Design review of an antibody Fv against a DUF2116 zinc-ribbon protein

A histidine on a strand of the target lay at the heart of this site, where both antibody chains met it. Around it were aromatic side chains and a mix of arginines and acidic residues. The target was a DUF2116 family Zn-ribbon domain-containing protein from Flavobacteriales.

Target sequence: MEQLNCKNCNEPLSGRVDKRFCDDHCRNAYHNDSRRARSAQKRTVQVHLSRNYRILSALRARGVREVHEEYLRGQGFDDRFCTERSQENTTIVFDLMLERRDNFSFRLLGRQN

Starting Fv: VH: QVQLQQSGAELVRPGTSVKISCKASGYTFTKLDMGWVKQRPGHGLEWIGDIDPSNGETNYNEKFKGKATLTADTSSSTAYMQLSSLTSEDSAVYFCATLSFGKRYWGQGTTLTVSS VL: DIQMTQSSSSFSVSLGDRTTITCKASEDILVQIAWFQQKPGNAPRLLISGVKFRKTGVPSRFSGSGSGKDYTLSITSLQTEDVATYYCQQLVSNVATFGGGTKLEIK

Co-folded model of the target and the binder:
């Protein structure tokens, strides 16, 4: 018989061959760690999306139509995090679009309904 | 080779109107906004307004609302500025210029003289 | 409208010296600025896009700095061909206002 170990604490298990945890404490700890790790990954993406949207929203509220890349970079805008990317290097974050116009310039647009 | 070619010098009387043209070549006319700048001797550069040639949308400096009217003709790649109710204060050199951080092209300037 | 103020209308500077030209905005312009050089009889010439990006062909003795409301164009080792009027322009609002200009002269 193969020796099975607890998935959480790695101690040897006894009893049923389908047993995976020493007890309910180990089972709960294992699932909490997995949930926490998955939540942390999701939270990282959410933080970047929220920052990007805040940056674009503030520019939009100010009435800015053209944005220098230097400003976006300085604010921590990261174009890897978006809700959609279209052809021609257009980054979409919810209802806002950022379209590259040349080496330095981006046009900020509202999404067409 | 990008070029903004403006119409020639104008000598006009007070109370009339004038239309200055700016013909673009060497780039896609609808890709850049076109702005207009006034320069009187001793007064520096003054932004009049701009137009998006792709949709005709304009923005005006409040000082020039009612004075300047900006239009664009995509079929000829030409932007226009009409100045109305001319006075001696309108005597200046007027430039067209593209509005972008990277692609700032300028016309050669058009001298307008308003003389009675 | 955003007012752009260049505090000096003219400077006289010796050849080879360093000079700075300042521009103050009436509100934060989010580094959306451009600097131009204009010589008599010519259209303005873009020197610097944003705070730091020199246009291709602009000598390295020209540099920019600033943030918020306060921006500076620096010219090191002044040359005779640098005699011109210098303008800042903000590009943050619908109306892209210029500063009043600073004329640079050689002593």
């Amino acid at each position: 018989m193969e020796q099975l170990n607890c998935k959480n604490c790695n101690e040897p298990l006894s009893g049923r061959v389908d047993k995976r945890f020493c007890d309910d404490h180990c089972r709960n700890a294992y699932h909490n760690d997995s949930r926490r790790a998955r939540s942390a990954q999701k939270r990282t993406v959410q933080v970047h999306l929220s920052r990007n949207y805040r940056i674009l929203s503030a520019l939009r509220a100010r009435g800015v139509r053209e944005v220098h890349e230097e400003y976006l970079r300085g604010q921590g805008f990261d174009d890897r995090f978006c809700t959609e990317r279209s052809q021609e290097n257009t980054t979409i974050v919810f209802d806002l679009m950022l379209e590259r116009r040349d080496n330095f310039s981006f046009r900020l647009l509202g999404r067409q309904n | 080779q990008v070029q903004l070619q403006q119409s020639g010098a104008e000598l006009v009387r007070p109370g009339t109107s004038v239309k200055i043209s700016c013909k673009a070549s060497g780039y896609t006319f609808t890709k850049l906004d076109m702005g207009w700048v006034k320069q009187r001797p001793g007064h520096g550069l003054e932004w009049i307004g701009d137009i998006d040639p792709s949709n005709g949308e304009t923005n005006y400096n409040e000082k020039f609302k009612g004075k300047a009217t900006l239009t664009a003709d995509t079929s000829s790649s030409t932007a226009y500025m009409q100045l109305s109710s001319l006075t001696s204060e309108d005597s200046a050199v007027y430039f067209c210029a593209t509005l972008s951080f990277g692609k700032r092209y300028w016309g050669q300037g058009t001298t307008l003289t308003v003389s009675s | 409208d955003i007012q752009m103020t260049q505090s000096s209308s003219s400077f006289s500077v010796s050849l080879g010296d360093r000079t700075t030209i300042t521009c103050k905005a009436s509100e934060d312009i989010l580094v959306q600025i451009a600097w131009f050089q204009q010589k008599p009889g010519n259209a303005p010439r873009l020197l610097i896009s944003g705070v730091k990006f020199r246009k291709t062909g602009v000598p390295s003795r020209f540099s920019g700095s600033g943030s918020g409301k306060d921006y500076t164009l620096s010219i090191t080792s002044l040359q005779t061909e640098d005699v011109a009027t210098y303008y800042c322009q903000q590009l943050v609002s619908n109306v892209a206002t210029f500063g009043g200009g600073t004329k640079l002269e050689i002593k």

All structures and binding effects described here came from computation, not experiment. Binder residues are marked HC (heavy chain) or LC (light chain) and numbered sequentially along each chain; unmarked residues belong to the target.

At the start, HC Phe101 in CDR-H3 lay against Glu66, Val67, His68 and Ser105. LC Gln32 and LC Ser49 hydrogen-bonded to His68, CDR-L2 met Glu70, and acidic binder residues paired with Arg62, Arg65 and Arg107.

In step 1, HC Lys103Phe/LC Phe53Ser was predicted to bind better and became the baseline. In CDR-L2, LC Phe53 had rested against His68, Glu70 and Phe104. Serine still touched Phe104 and hydrogen-bonded to Glu70 through both backbone and hydroxyl, plausibly a better match for a carboxylate. HC Phe103 lost the lysine's contact with Asp102, which paired with HC Arg104 instead. This step alone could not apportion the gain.

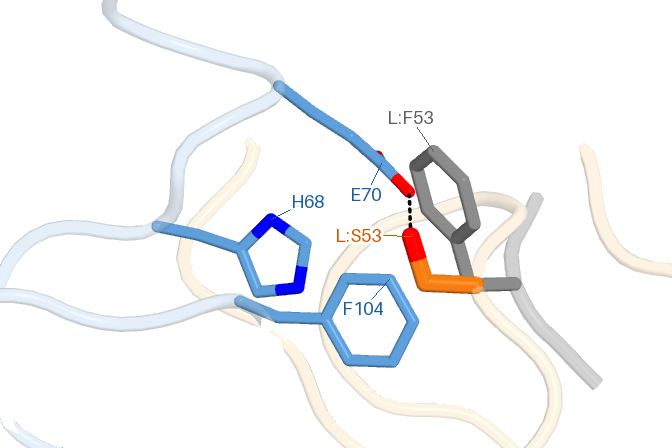
LC Phe53Ser is shown with His68, Glu70 and Phe104, with the old side chain gray, the new one orange and target residues blue. Dashes in these pictures mark polar contacts in a single prediction; the text counts only contacts that most of the models share.

Step 2, HC Asp52Tyr/HC Phe101Tyr, was predicted to bind worse. HC Asp52 had formed a salt bridge with Arg107, which tyrosine only grazed. HC Tyr101 lost the packing against Glu66, and HC Asp33 ended up near that like charge. Either mutation could have been responsible.

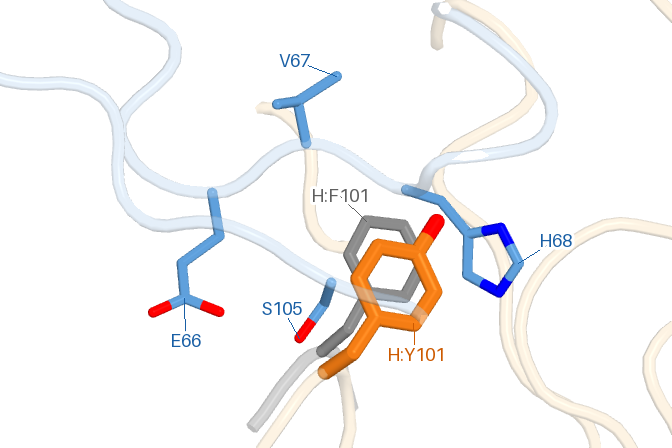
HC Phe101Tyr is shown with Glu66, Val67, His68 and Ser105.

HC Asp52Pro/LC Leu91Ile, in step 3, improved predicted binding and was carried forward. Proline gave up the Arg107 salt bridge, while LC residue 91 in CDR-L3 only brushed Glu66 before and after. Arg65 lost its bridge to HC Asp50, and its hydrogen bond with LC Asn94 gave way to packing. These contacts did not explain the gain.

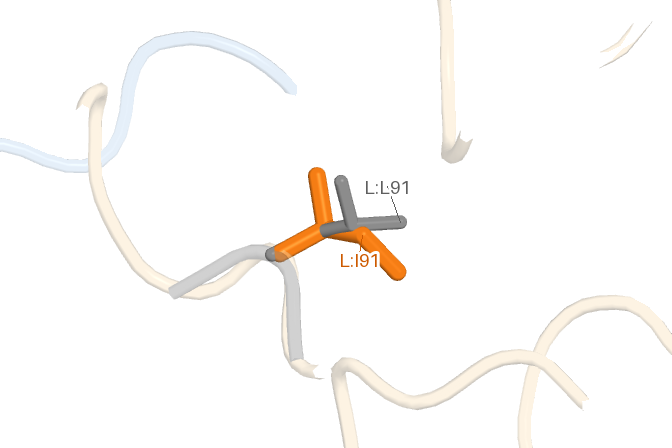
LC Leu91Ile is shown with no target residue near enough to draw.

With HC Asp33Lys/LC Glu27Ile in step 4, the design was predicted to bind far worse. Salt bridges disappeared from CDR-H1 to Arg107 and from CDR-L1 to Arg62. Lysine found no stable partner and isoleucine hardly reached Arg62, suggesting that at least one of these arginines needed its countercharge.

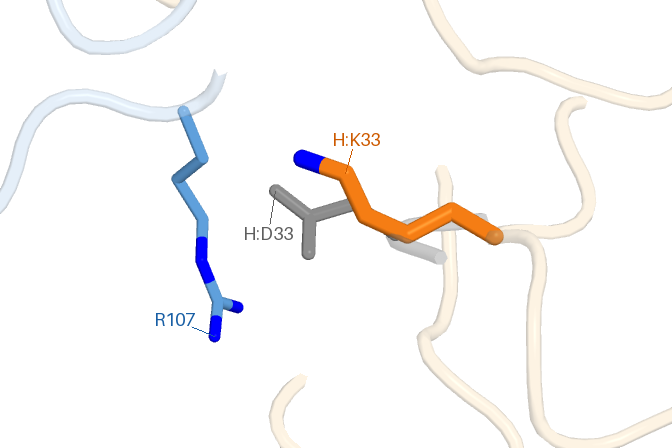
HC Asp33Lys is shown with Arg107.

Step 5 introduced LC Ser49Glu, and predicted binding worsened. This framework serine had hydrogen-bonded to His68 through backbone and side chain, whereas glutamate merely lay against it. LC Ser53 also lost contact with Phe104. The longer, charged side chain probably fitted this close polar contact poorly.

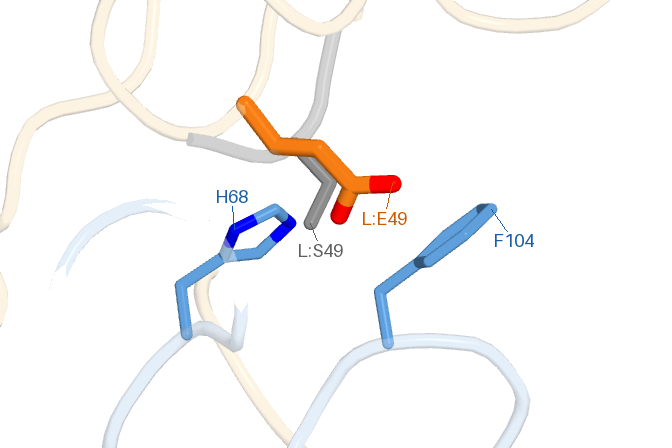
LC Ser49Glu is shown with His68 and Phe104.

In step 6, HC Ser100Arg/LC Asp28Trp was predicted to bind far worse. HC Ser100 had lightly touched Glu66, Arg101 and Asp102, and the LC Asp28 backbone had bonded to Arg62. Both replacements were much bulkier, but the complex could not be modelled reliably, so the cause remained unknown.

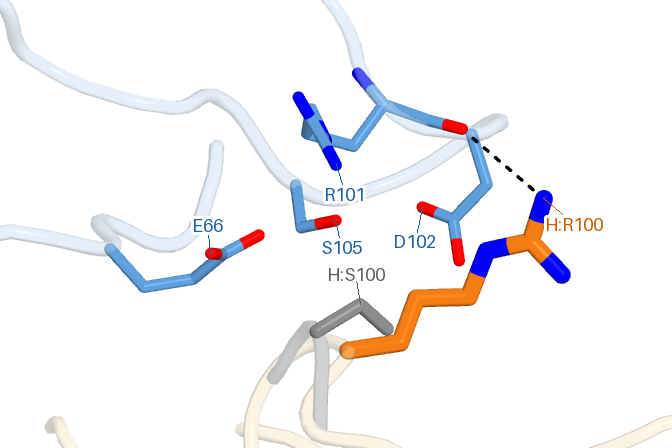
HC Ser100Arg is shown with Glu66, Arg101, Asp102 and Ser105.

LC Lys52Arg, step 7, left predicted binding about the same and was not kept. Both residues bonded to Glu70 through the CDR-L2 backbone, a contact that presumably depended little on the side chain.

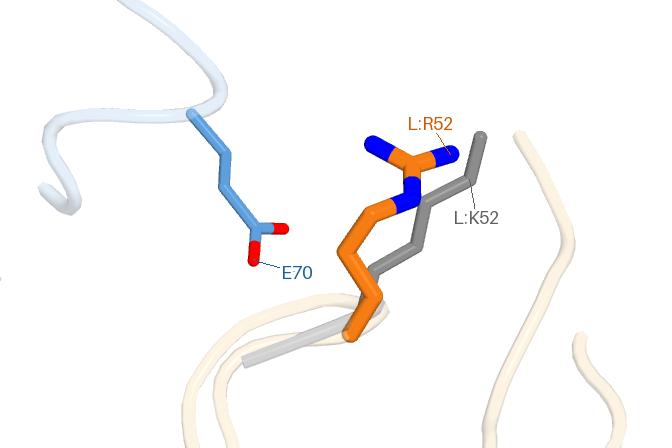
LC Lys52Arg is shown with Glu70.

Step 8, LC Ser49Glu/LC Ser53Lys, was predicted to bind far worse. The serines' hydrogen bonds to His68 and Glu70 vanished, and lysine only touched Phe104, forming no salt bridge with Glu70. Since LC Ser49Glu alone had cost less, the lysine appeared to add to the damage.

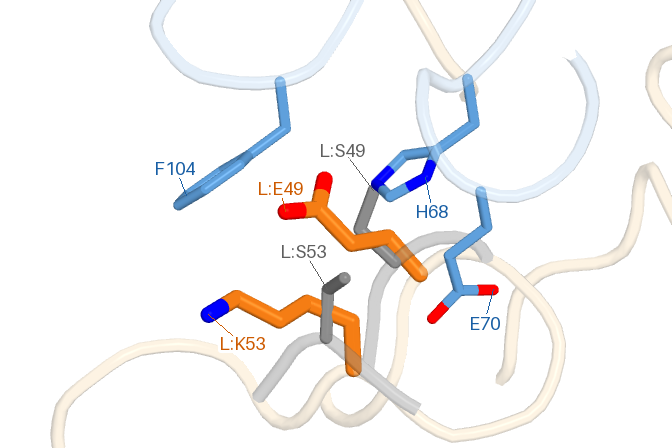
LC Ser49Glu/LC Ser53Lys is shown with His68, Glu70 and Phe104.

In step 9, the reversion HC Phe103Lys was predicted to bind better and became the baseline. Phenylalanine had made no lasting contact, whereas lysine lay along Arg101. The HC Gly102 backbone gained a bond to Asp102, and salt bridges formed from HC Lys31 to Glu99 and from HC Asp50 to Arg65. A flexible, charged residue may have seated CDR-H3 better on this polar surface. The result also pointed to LC Phe53Ser as the useful part of step 1.

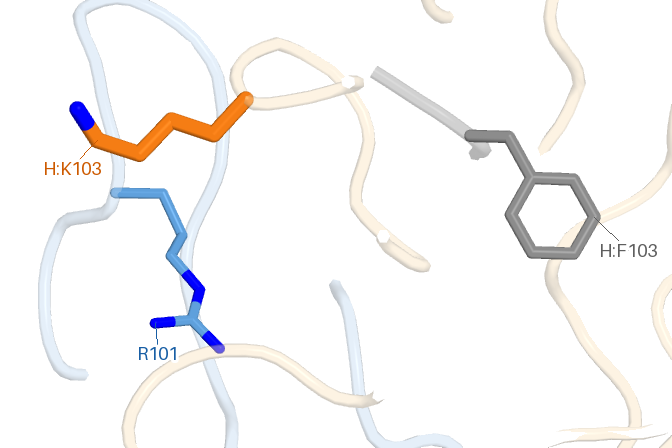
HC Phe103Lys is shown with Arg101, with the old binder overlaid on the new pose.

Step 10, HC Leu32Phe/LC Lys52Tyr, made little difference to predicted binding, and the baseline stood. HC Phe32 in CDR-H1 kept the Arg101 contact and added Asp102. LC Tyr52 retained the backbone bond to Glu70, leaned on that residue and hydrogen-bonded to Arg73. Losses elsewhere, including the bridge from HC Lys31 to Glu99, may have offset these additions.

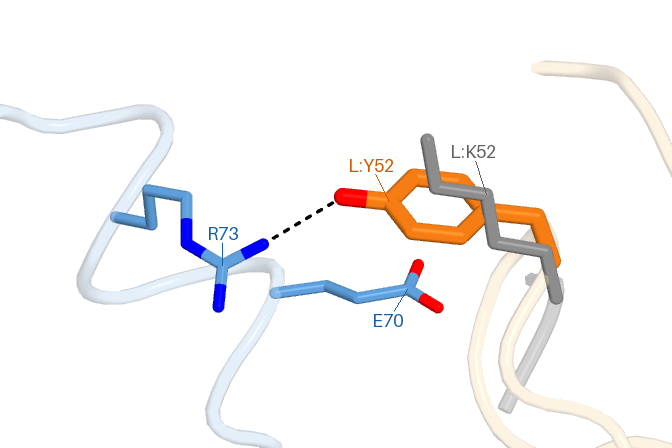
LC Lys52Tyr is shown with Glu70 and Arg73.

For step 11, HC Phe101Leu/LC Lys52Phe, the prediction was worse binding. Leucine kept the ring's partners and added a backbone bond to Glu66, and LC Phe52 still bonded to Glu70. However, heavy-chain salt bridges to Glu99, Arg107 and Arg65 were lost. Because LC position 52 had tolerated other residues, leucine was the likelier cause, though it was not tested alone.

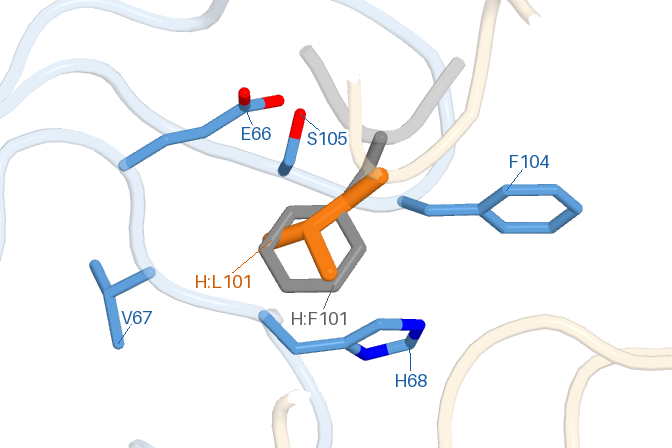
HC Phe101Leu is shown with Glu66, Val67, His68, Phe104 and Ser105.

HC Gly102Tyr/LC Val92Glu, in step 12, was predicted to bind far worse. Tyrosine traded glycine's backbone bond to Asp102 for packing against Asn103 and Phe104, while CDR-H1 lost links to Glu99, Arg101 and Arg65. LC residue 92 still only skimmed Arg62 and Val64. The ring may have displaced the heavy chain, but a cost from the new CDR-L3 charge could not be excluded.

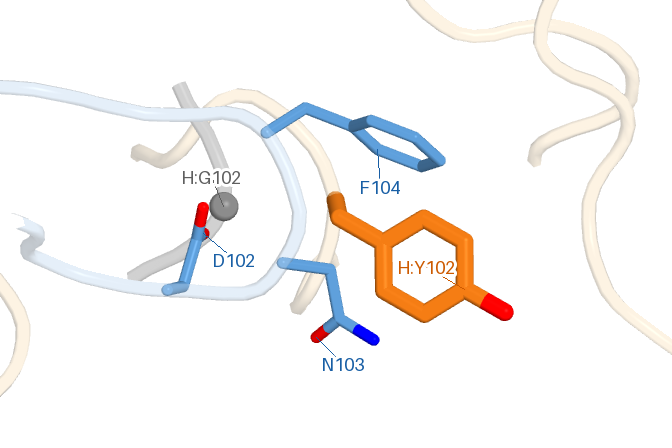
HC Gly102Tyr is shown with Asp102, Asn103 and Phe104.

Step 13, LC Ser49Asp, weakened predicted binding. Aspartate preserved the backbone bond to His68 but lost the side-chain bond, and CDR-H3 lost contacts with Ser105 and Asp102. Together with step 5, this suggested that a carboxylate of either length was a poor substitute for the small, neutral hydroxyl.

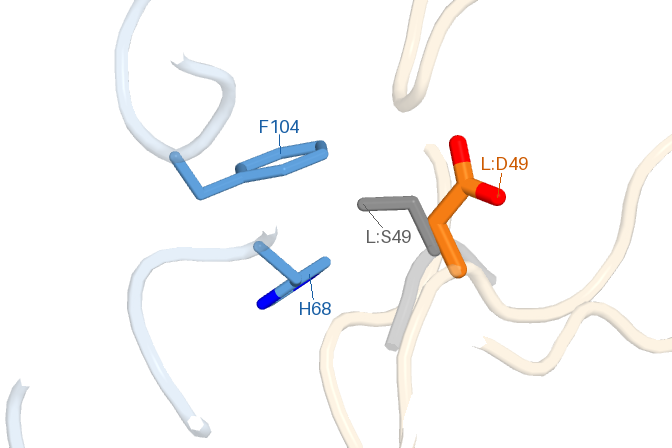
LC Ser49Asp is shown with His68 and Phe104.

In step 14, the reversion LC Ser53Phe was predicted to bind worse. The ring again covered His68, Glu70 and Phe104, at the expense of serine's hydrogen bonds to Glu70. This isolated the preference for serine and suggested that polar bonding mattered more here than broad packing.

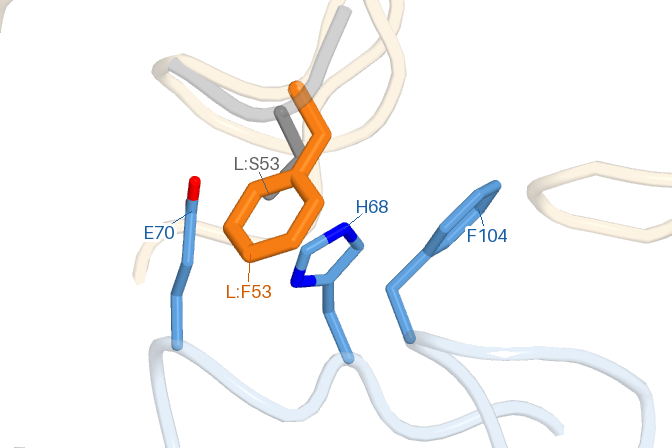
LC Ser53Phe is shown with His68, Glu70 and Phe104.

HC Gly102Glu, step 15, was predicted to bind about as well as the baseline and was not adopted. Glutamate lost the backbone bond to Asp102 but hydrogen-bonded to Asn103 and touched Phe104. Its charge sat close to Asp102, and that repulsion may have cancelled the gains.

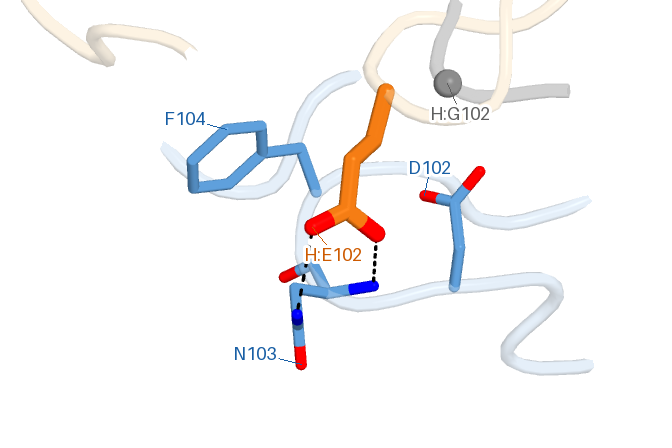
HC Gly102Glu is shown with Asp102, Asn103 and Phe104.

Step 16 combined HC Phe101Leu/LC Gln32Phe and was predicted to bind far worse. Leucine made the same contacts as in step 11. In CDR-L1, glutamine's hydrogen bond to the His68 backbone gave way to packing against Leu59, Val64, Val67, His68 and Tyr71. Covering a backbone group without bonding to it could explain the larger loss, although the mutations were not separated.

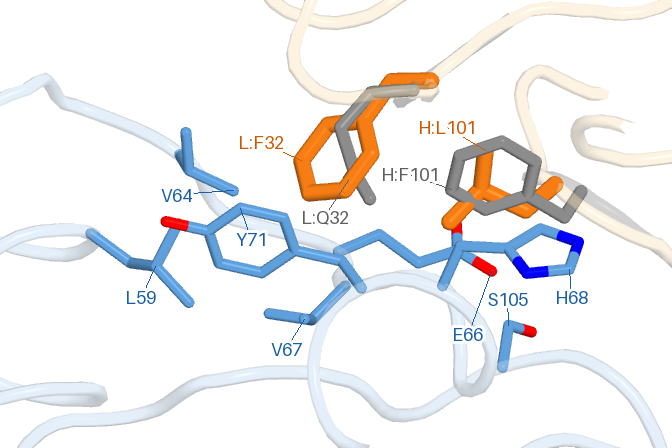
HC Phe101Leu/LC Gln32Phe is shown with Leu59, Val64, Glu66, Val67, His68, Tyr71 and Ser105.

With LC Leu30Ile in step 17, predicted binding was essentially unchanged, and the baseline stayed. This CDR-L1 residue lost contact with Arg62 but remained against Tyr71, which either aliphatic side chain seemed to suit.

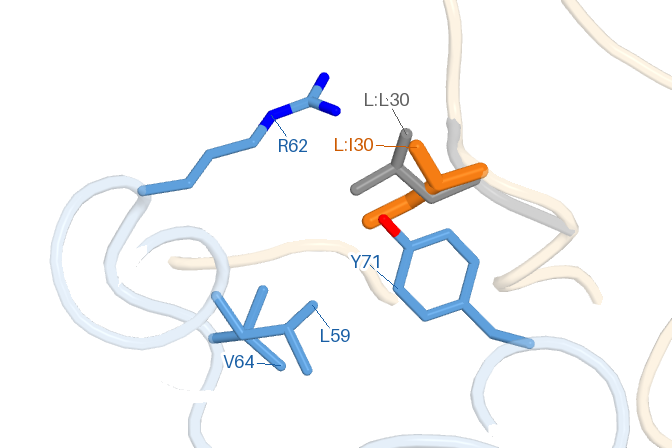
LC Leu30Ile is shown with Leu59, Arg62, Val64 and Tyr71.

The best design was the baseline from step 9. It differed from the start by HC Asp52Pro/LC Phe53Ser/LC Leu91Ile and was predicted to bind far better, with a confidently modelled interface.

Final Fv: VH: QVQLQQSGAELVRPGTSVKISCKASGYTFTKLDMGWVKQRPGHGLEWIGDIPPSNGETNYNEKFKGKATLTADTSSSTAYMQLSSLTSEDSAVYFCATLSFGKRYWGQGTTLTVSS VL: DIQMTQSSSSFSVSLGDRTTITCKASEDILVQIAWFQQKPGNAPRLLISGVKSRKTGVPSRFSGSGSGKDYTLSITSLQTEDVATYYCQQIVSNVATFGGGTKLEIK

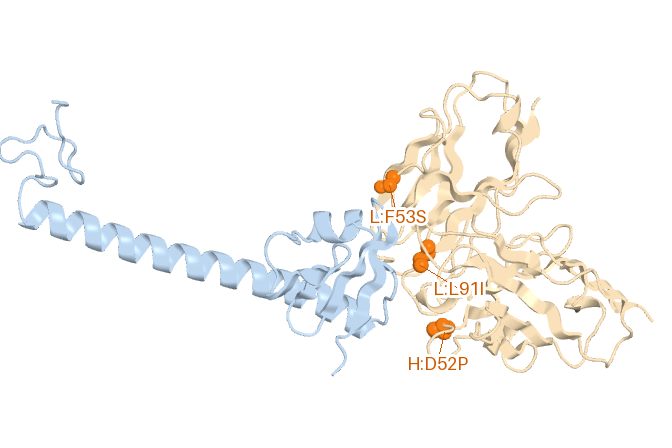
The final complex is shown with the target pale blue, the binder pale orange and side chains that differ from the start as orange spheres.

Overall, the predictions favored neutral hydrogen-bonding residues around His68 and Glu70: LC Ser49, LC Ser53 and, less certainly, LC Gln32. On the heavy chain they favored HC Lys103 beside Arg101 and, judging from paired mutations, HC Phe101 against the His68 strand. The best design also kept HC Asp33, HC Asp50 and LC Glu27 opposite the target's arginines, and aliphatic residues on Tyr71. HC Pro52 and LC Ile91 were supported only as a pair, while LC position 52 was permissive.

The predictions argued against acids at LC position 49, phenylalanine or lysine at LC position 53, and mutation pairs that removed the acids facing Arg62 and Arg107 together. Arginine at HC position 100 and tyrosine at HC position 102 were also suspect. New aromatic packing repeatedly failed to improve predicted binding, especially where it replaced a hydrogen bond.